# Shaping a nanobody against a helix-and-loop site on a Bacilli integrase

This site on an integrase from Bacilli posed a problem of mixed chemistry. A tyrosine and a histidine offered rings to pack against, but they lay among charged side chains and loop backbone, groups that are costly to bury without a polar partner. All structures and changes in binding described here were computed predictions rather than laboratory measurements.

Target sequence: MRIQMRLSKEARVVLEELKLEYLKKGEDKTSGVIVDEIFKHFSSNFQKVDWKSVQSAPKFNEILADYTSVNPTTLNLSNSTISTMSYIRDHFNYILDMKRTVYRSFVIRLVLKAYKLEKEGTDIYL

Starting nanobody: DVQLQASGGGSVQAGGSLRLSCVASQNLDINTIVGWYRQVPGSQRERVALINNGTIFYAGSVEGRFTISRDNAKNSIYLQMNNLKPEDSAVYYCRAVDSKSYWGQGTQVTVSS

Co-folded model of the target and the binder:
Amino acid sequence: MRIQMRLSKEARVVLEELKLEYLKKGEDKTSGVIVDEIFKHFSSNFQKVDWKSVQSAPKFNEILADYTSVNPTTLNLSNSTISTMSYIRDHFNYILDMKRTVYRSFVIRLVLKAYKLEKEGTDIYL
Amino acid sequence: DVQLQASGGGSVQAGGSLRLSCVASQNLDINTIVGWYRQVPGSQRERVALINNGTIFYAGSVEGRFTISRDNAKNSIYLQMNNLKPEDSAVYYCRAVDSKSYWGQGTQVTVSS
Repeated sequence: MRIQMRLSKEARVVLEELKLEYLKKGEDKTSGVIVDEIFKHFSSNFQKVDWKSVQSAPKFNEILADYTSVNPTTLNLSNSTISTMSYIRDHFNYILDMKRTVYRSFVIRLVLKAYKLEKEGTDIYL
Repeated sequence: DVQLQASGGGSVQAGGSLRLSCVASQNLDINTIVGWYRQVPGSQRERVALINNGTIFYAGSVEGRFTISRDNAKNSIYLQMNNLKPEDSAVYYCRAVDSKSYWGQGTQVTVSS
């Protein structure tokens, strides 16, 4: 499924960094495939993540910025990623003190932040 | 209510090996996140190794020397610790994450130079 959204500068940087890492291993992955893989990583375990602590963590906080690029980011996502994104969004509505609609761009940004924290050894679990 | 029993700690000389074991009182879901953490008095508990959905993470200081594994049939989590260094001395705790975290009681590892 092709979707467009405005991501923070740092969220786009994270996706480009991951693409470069795979390219160095001989794998040419799109940003959409990378997002699919990250959402698959969290699909069975997202309820075990301490999302409040992830959201408040000072490291990688710029990923969460509401800054929009002039141009939207285009992602080709699997149907399973779209479904997982909806489940995580519903979960965020219950566990985070959100006073407004949780956008898909926020879900992706917070999930990317969680992935970066976990990768670097920060405890992100309840 | 899951209880975790850690064992296998002890004293060894630098360069030695130990194998830590952690047995759960109940079957762990295949999707349960499991790991080993360590703590030196006066410091925060740090992650040593973690298995999450088939992906394994190691602290940089132990990568290449330590190996985490799990045996679902035995409800057990293991940490093989090779080429031990004095800075590896700590209390090691196993962890299982489900709806909440369950922690082992800890097992002391002491590495002398």

Residues are numbered sequentially along each chain, not by an antibody scheme. At the start, binder residues I33, L50 and V97 surrounded target Y125, while T55 and F57 rested on target H41. Binder N52 hydrogen-bonded to target H41, N45, E118 and Y125. In CDR3, R95 formed a salt bridge with target D123, and S101 hydrogen-bonded to the backbone of target L126. Each variant was made from, and compared with, the best design so far, called the incumbent.

## CDR3 and CDR2 around target Y125 and H41

The first variant combined V97I and D98E in CDR3 and was predicted to bind better. Valine had packed against target Y125; isoleucine, one carbon larger, kept that contact and also reached target K48. Position 98 only grazed K48 with either acid. The added packing was the likelier cause, although the substitutions were not separated. Both were carried forward.

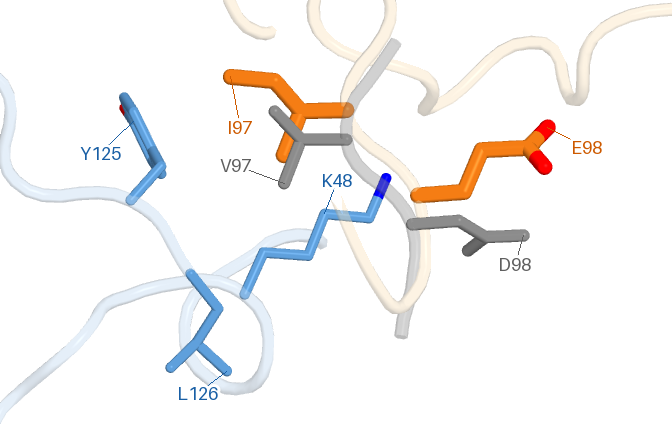
V97I and D98E beside target K48, Y125 and L126, with old side chains in gray, new ones in orange and target residues in blue. Each close-up shows one of several predicted models, with close polar atoms joined by dashes; the text follows the consensus of the predictions, so the two can differ.

With F57E in CDR2 and R95N and S101N in CDR3, predicted binding was far worse, and the incumbent stayed. F57 had lain against target H41, E118 and K119, so glutamate may have brought like charges together near E118. Asparagine at 95 also lacked the charge to pair with target D123. The variant could not be placed reliably, leaving its contacts unknown.

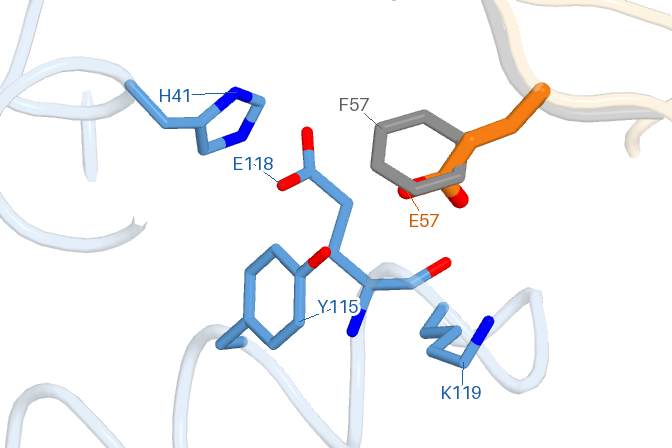
F57E laid onto the incumbent's pose, with target H41, Y115, E118 and K119.

The CDR2 pair T55H and F57K was predicted to bind far worse and was discarded. Both original residues had packed on target H41, and no dependable binding geometry emerged without them. Since either charge at 57 had now accompanied a large loss, that position plausibly needed a nonpolar side chain, though the bulkier histidine could also have interfered.

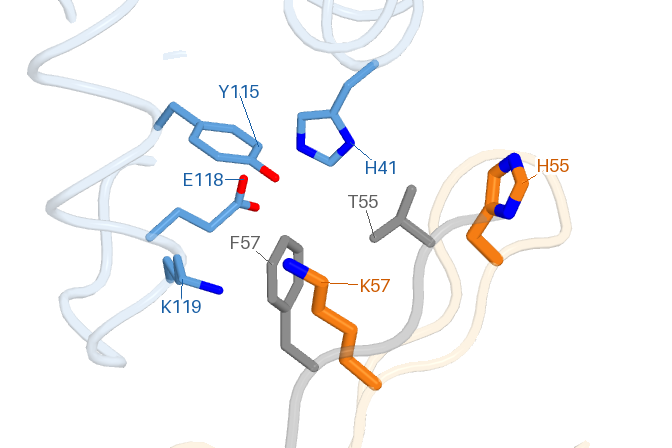
F57K and T55H with target H41, Y115, E118 and K119.

Combining N52Q in CDR2 with R95K and S101L in CDR3 made predicted binding far worse, so none was retained. The new arrangement was uncertain. Glutamine may have been too long for the space between target H41 and Y125. Lysine kept a positive charge for target D123 but lacked arginine's forked hydrogen-bonding group, and leucine had no hydroxyl to offer the backbone of target L126.

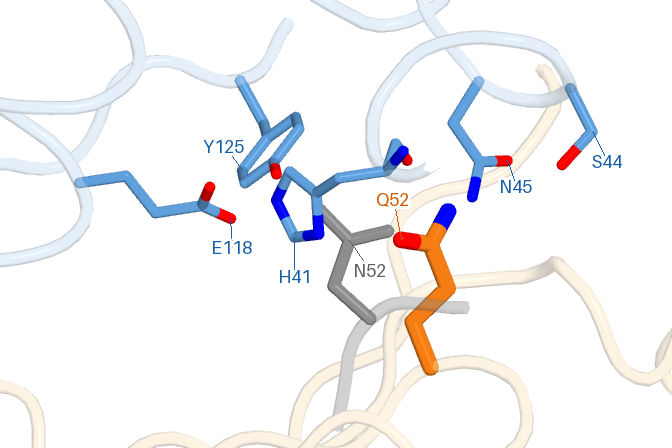
N52Q laid onto the incumbent's pose, with target H41, S44, N45, E118 and Y125.

A variant carrying L50F in CDR2 and S101A in CDR3 was predicted to bind far worse and was set aside. In the incumbent, L50 had only brushed target E118 and Y125, yet the variant with the larger ring found no clear seat. Crowding at 50 and loss of the serine hydroxyl beside target L126 were both possible causes.

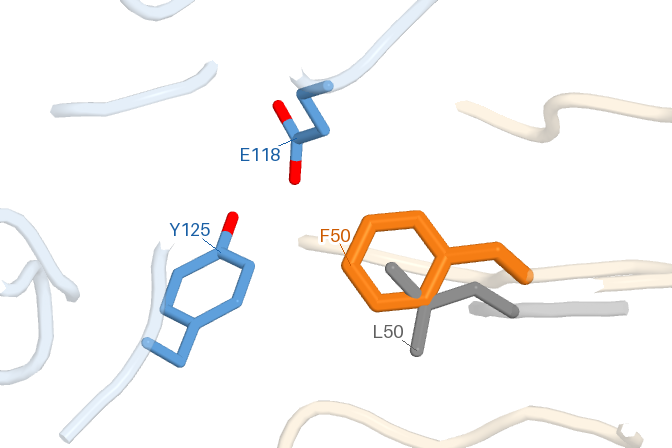
L50F beside target E118 and Y125.

Pairing I33L in CDR1 with S101A also gave far worse predicted binding, and the incumbent stood. I33 had packed against target N45 and Y125. Leucine has the same size but branches farther from the backbone, which could have spoiled that fit. With no trustworthy complex, and with S101A present again, the effect of shape alone remained unknown.

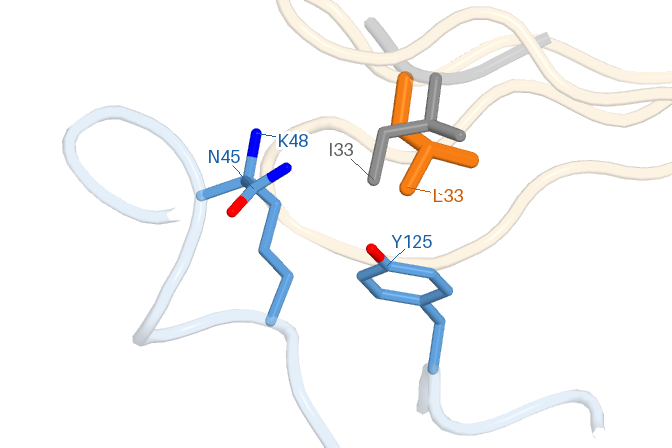
I33L beside target N45, K48 and Y125.

T55Q in CDR2 and R95P in CDR3 produced a variant predicted to bind far worse, which was dropped. Its position on the target was unresolved. Proline could not form the salt bridge to target D123 and may have distorted the base of CDR3, while glutamine put a longer, more flexible chain where threonine had met target H41.

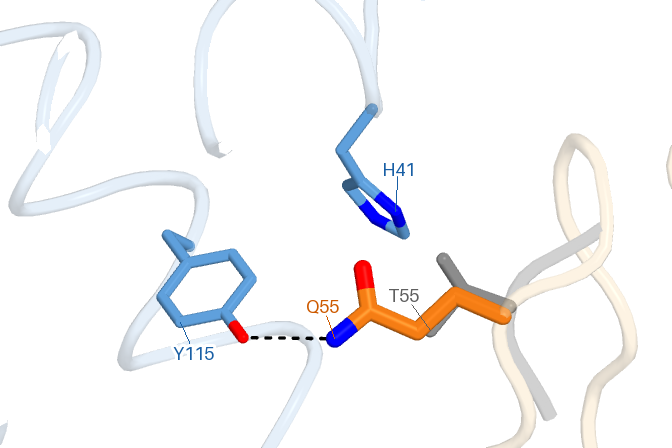
T55Q with target H41 and Y115.

For T55I in CDR2 with S99T and S101E in CDR3, predicted binding was likewise far worse, and these were not kept. T55 had rested on target H41, while S99 had only skimmed target L126. No reliable new contacts could be assigned, but a glutamate side chain at 101 could not donate a hydrogen bond to the target backbone as serine could.

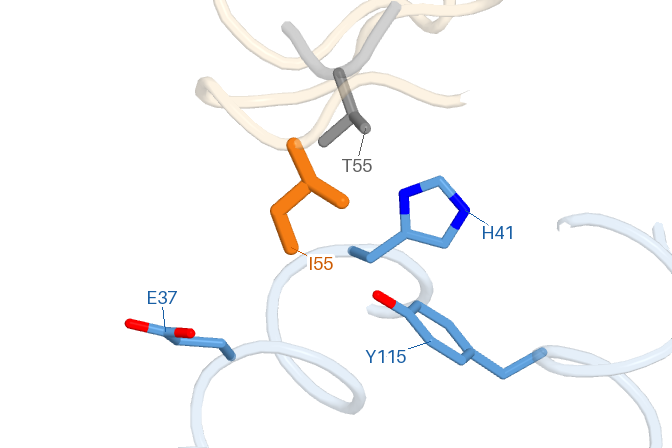
T55I with target E37, H41 and Y115.

## CDR1 and its neighbours near target K48

The variant with N31K in CDR1 and L50V in CDR2 was predicted to bind worse and was rejected. The backbone of N31 had hydrogen-bonded to target K48; K31 packed against target S44 instead. The shorter valine lost leucine's light contact with target E118 and Y125. Either loss could have mattered, as could repulsion between the new lysine and target K48.

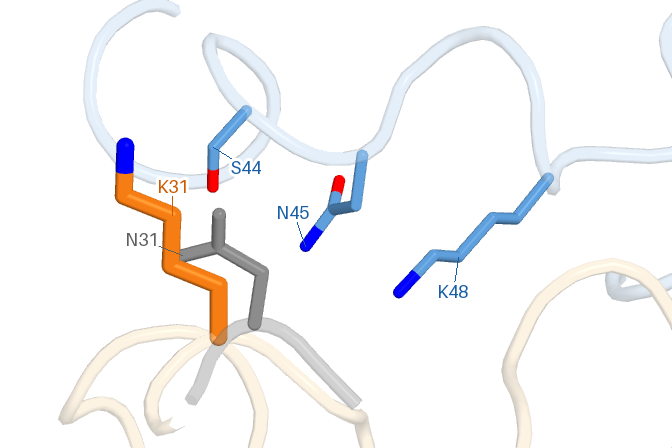
N31K with target S44, N45 and K48.

I33Y, L50R and S101A, one in each CDR, gave a variant predicted to bind far worse, and the incumbent remained. No credible complex was obtained. Tyrosine and arginine are larger and more polar than the isoleucine and leucine that had flanked target Y125, and may have crowded its ring. Alanine again removed the hydroxyl facing target L126, so the loss could not be traced to one site.

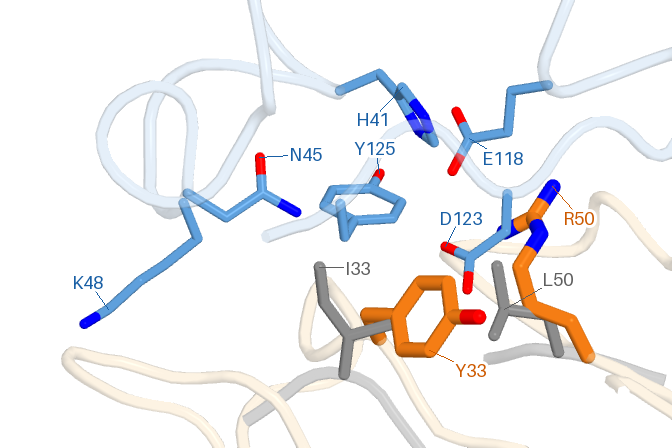
I33Y and L50R with target H41, N45, K48, E118, D123 and Y125.

N31D and T32V, both in CDR1, led to worse predicted binding and left the incumbent in place. An acid near target K48 might have been expected to form a salt bridge, but D31 simply kept the existing backbone hydrogen bond. Position 32 remained at the fringe of K48. The contacts did not explain the decline.

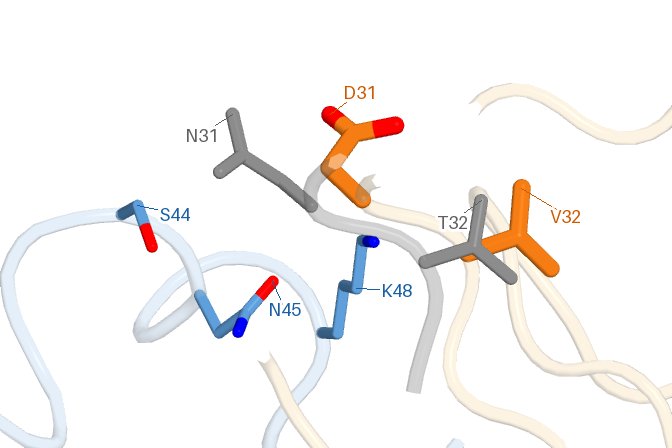
N31D and T32V with target S44, N45 and K48.

When T32F and I33M in CDR1 were joined by N52K in CDR2, the nanobody was predicted to bind far worse, and all three were discarded. Its placement was uncertain. A long, charged lysine probably fitted poorly where asparagine had bonded to target H41, N45, E118 and Y125. A flexible methionine beside Y125, or a bulky ring at the edge of target K48, may also have contributed.

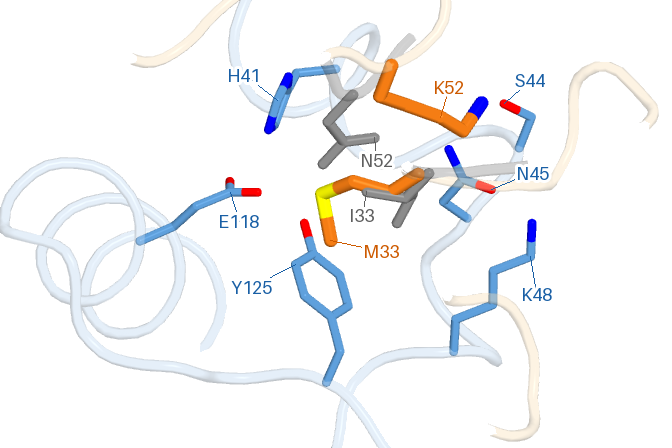
N52K and I33M laid onto the incumbent's pose, with target H41, S44, N45, K48, E118 and Y125.

## The centre of the interface and its rim

N52I and F57L in CDR2, together with S99K in CDR3, yielded a variant predicted to bind better, which became the incumbent. Isoleucine gave up asparagine's hydrogen bonds and packed against target H41 and Y125. Leucine at 57 kept the contact with target E118 but lost those with H41 and K119, and position 99 still only skimmed target L126. A compact nonpolar residue may have suited the two rings because it avoided the cost of stripping water from an amide, although no substitution was isolated.

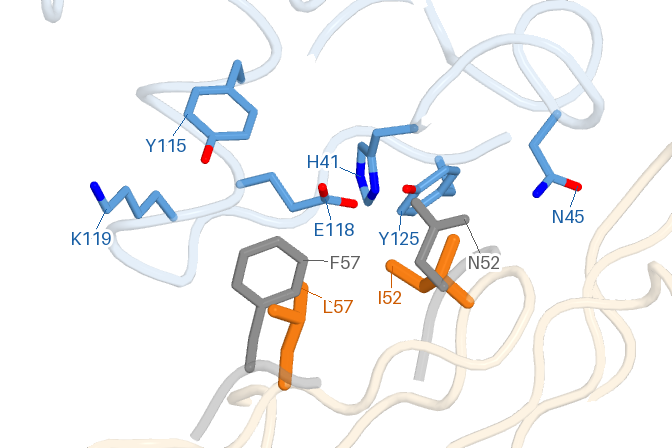
N52I and F57L with target H41, N45, Y115, E118, K119 and Y125.

The CDR3 substitutions R95H and I97R made predicted binding far worse and were not adopted. In the incumbent, R95 both paired with target D123 and hydrogen-bonded to the backbone of target Y125 and L126. The shorter, largely neutral histidine was unlikely to do the same. Arginine at 97 introduced a positive charge where isoleucine had packed against target K48 and Y125. The variant's own contacts could not be established.

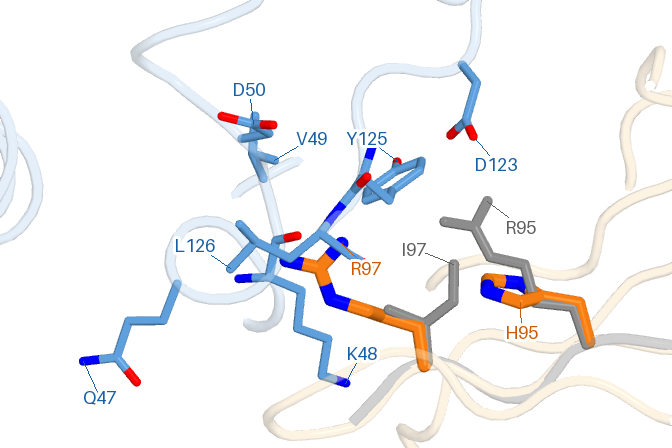
I97R and R95H laid onto the incumbent's pose, with target Q47, K48, V49, D50, D123, Y125 and L126.

With I30S in CDR1 and G54E in CDR2, the nanobody was predicted to bind better, and both substitutions were carried forward. Neither position touched the target consistently before or after, so direct contacts did not account for the gain. An indirect effect on loop shape was possible.

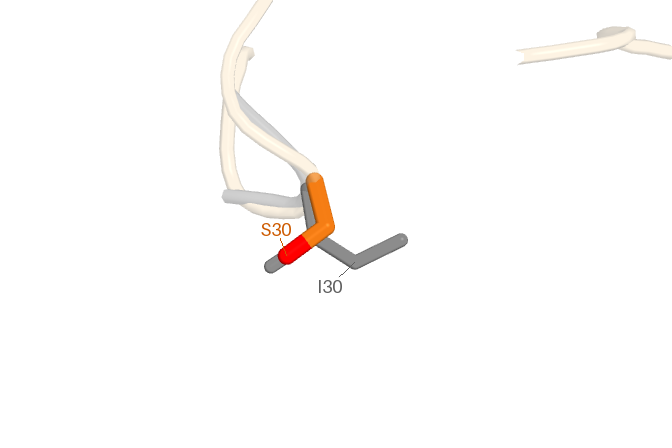
I30S, with no target residue close enough to be drawn.

A variant bearing I52T in CDR2 and I97N in CDR3 was predicted to bind far worse and was rejected. Both isoleucines had lain against target Y125, with I52 also meeting target H41 and I97 target K48. No well-defined complex emerged. The polar replacements probably offered too little nonpolar surface around the tyrosine, and threonine may have been unable to restore the hydrogen bonds that asparagine once made at 52.

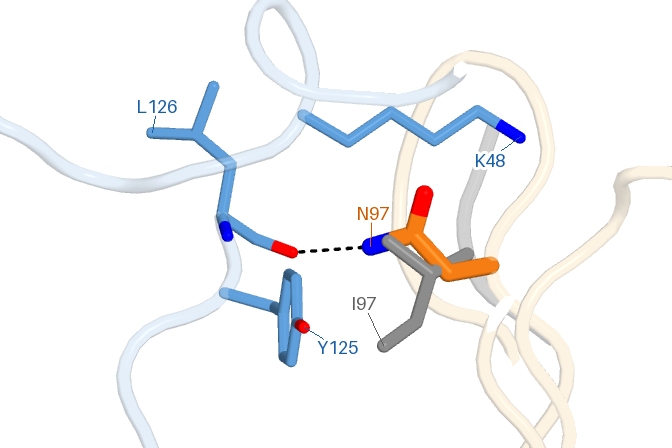
I97N with target K48, Y125 and L126.

T32Q in CDR1, with L50I and L57I in CDR2, resulted in far worse predicted binding, leaving the incumbent unchanged. Position 32 still grazed target K48, 50 still packed against target Y125, and 57 still met target E118. The contacts therefore did not explain the loss, though branching closer to the backbone might have subtly altered the fit of CDR2.

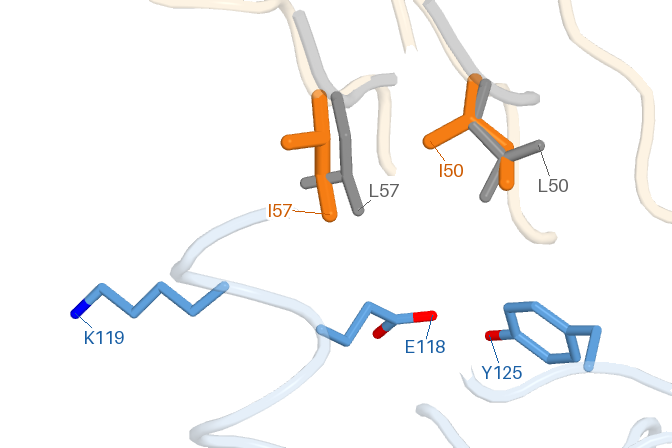
L57I and L50I with target E118, K119 and Y125.

The combination of N31L in CDR1 with N53G and L57Q in CDR2 was predicted to bind worse and was not kept. L31 lost the backbone hydrogen bond to target K48 and only brushed target S44, N45 and K48. Glycine removed the hydrogen bond from N53 to S44. Q57 still lay against target E118, but framework residue R47 no longer packed against target G121. Any of these losses at the rim could have contributed.

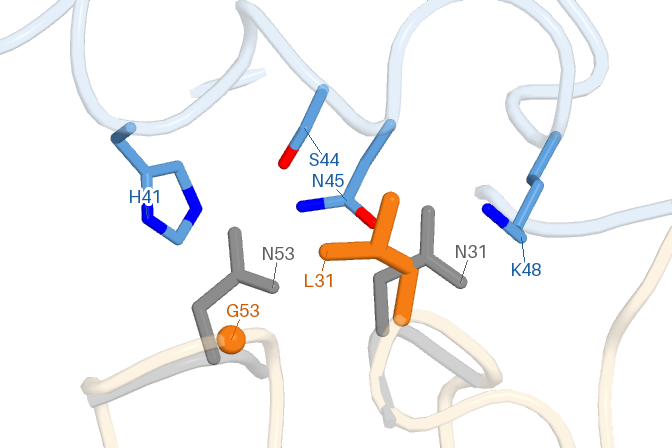
N31L and N53G with target H41, S44, N45 and K48.

## The whole interface

The best design overall was the one formed by adding I30S and G54E to the earlier V97I, D98E, N52I, F57L and S99K. It was predicted to bind far better than the starting nanobody, and its interface was modelled with confidence.

Final nanobody: DVQLQASGGGSVQAGGSLRLSCVASQNLDSNTIVGWYRQVPGSQRERVALIINETILYAGSVEGRFTISRDNAKNSIYLQMNNLKPEDSAVYYCRAIEKKSYWGQGTQVTVSS

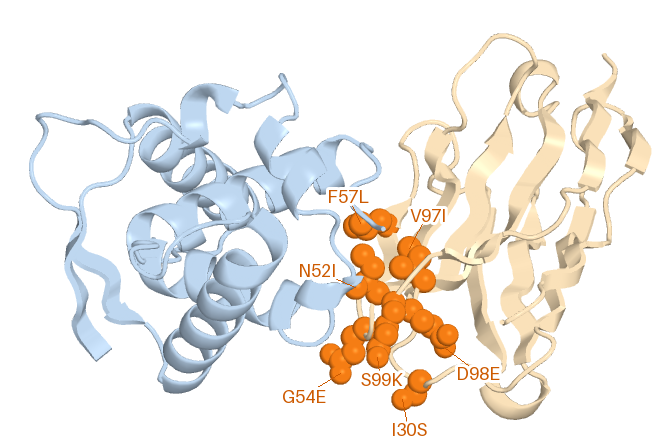
The final complex, with the target in pale blue, the binder in pale orange and the side chains that differ from the start as orange spheres.

The predictions favored a binder that enclosed target Y125 with aliphatic side chains: isoleucine at 33, 52 and 97, and leucine at 50. Next to these, a small threonine at 55 met target H41 and a leucine at 57 met target E118. Polar contacts surrounded this packing. Arginine at 95 paired with target D123 and the nearby backbone, serine at 101 bonded to the backbone of target L126, and N31, R47 and N53 engaged target K48, E118 and S44, respectively.

Because every variant carried several substitutions, the preferences at single positions remained inferences. On that basis, the predictions favored keeping R95 and S101, since every variant that replaced either fared far worse. They argued against charged or polar residues at 57 and 97, long side chains at 52, and added bulk at 33, 50 and 55. Even exchanges between leucine and isoleucine at 33, 50 and 57 accompanied large predicted losses, suggesting that this site called for a close match in shape as well as nonpolar character.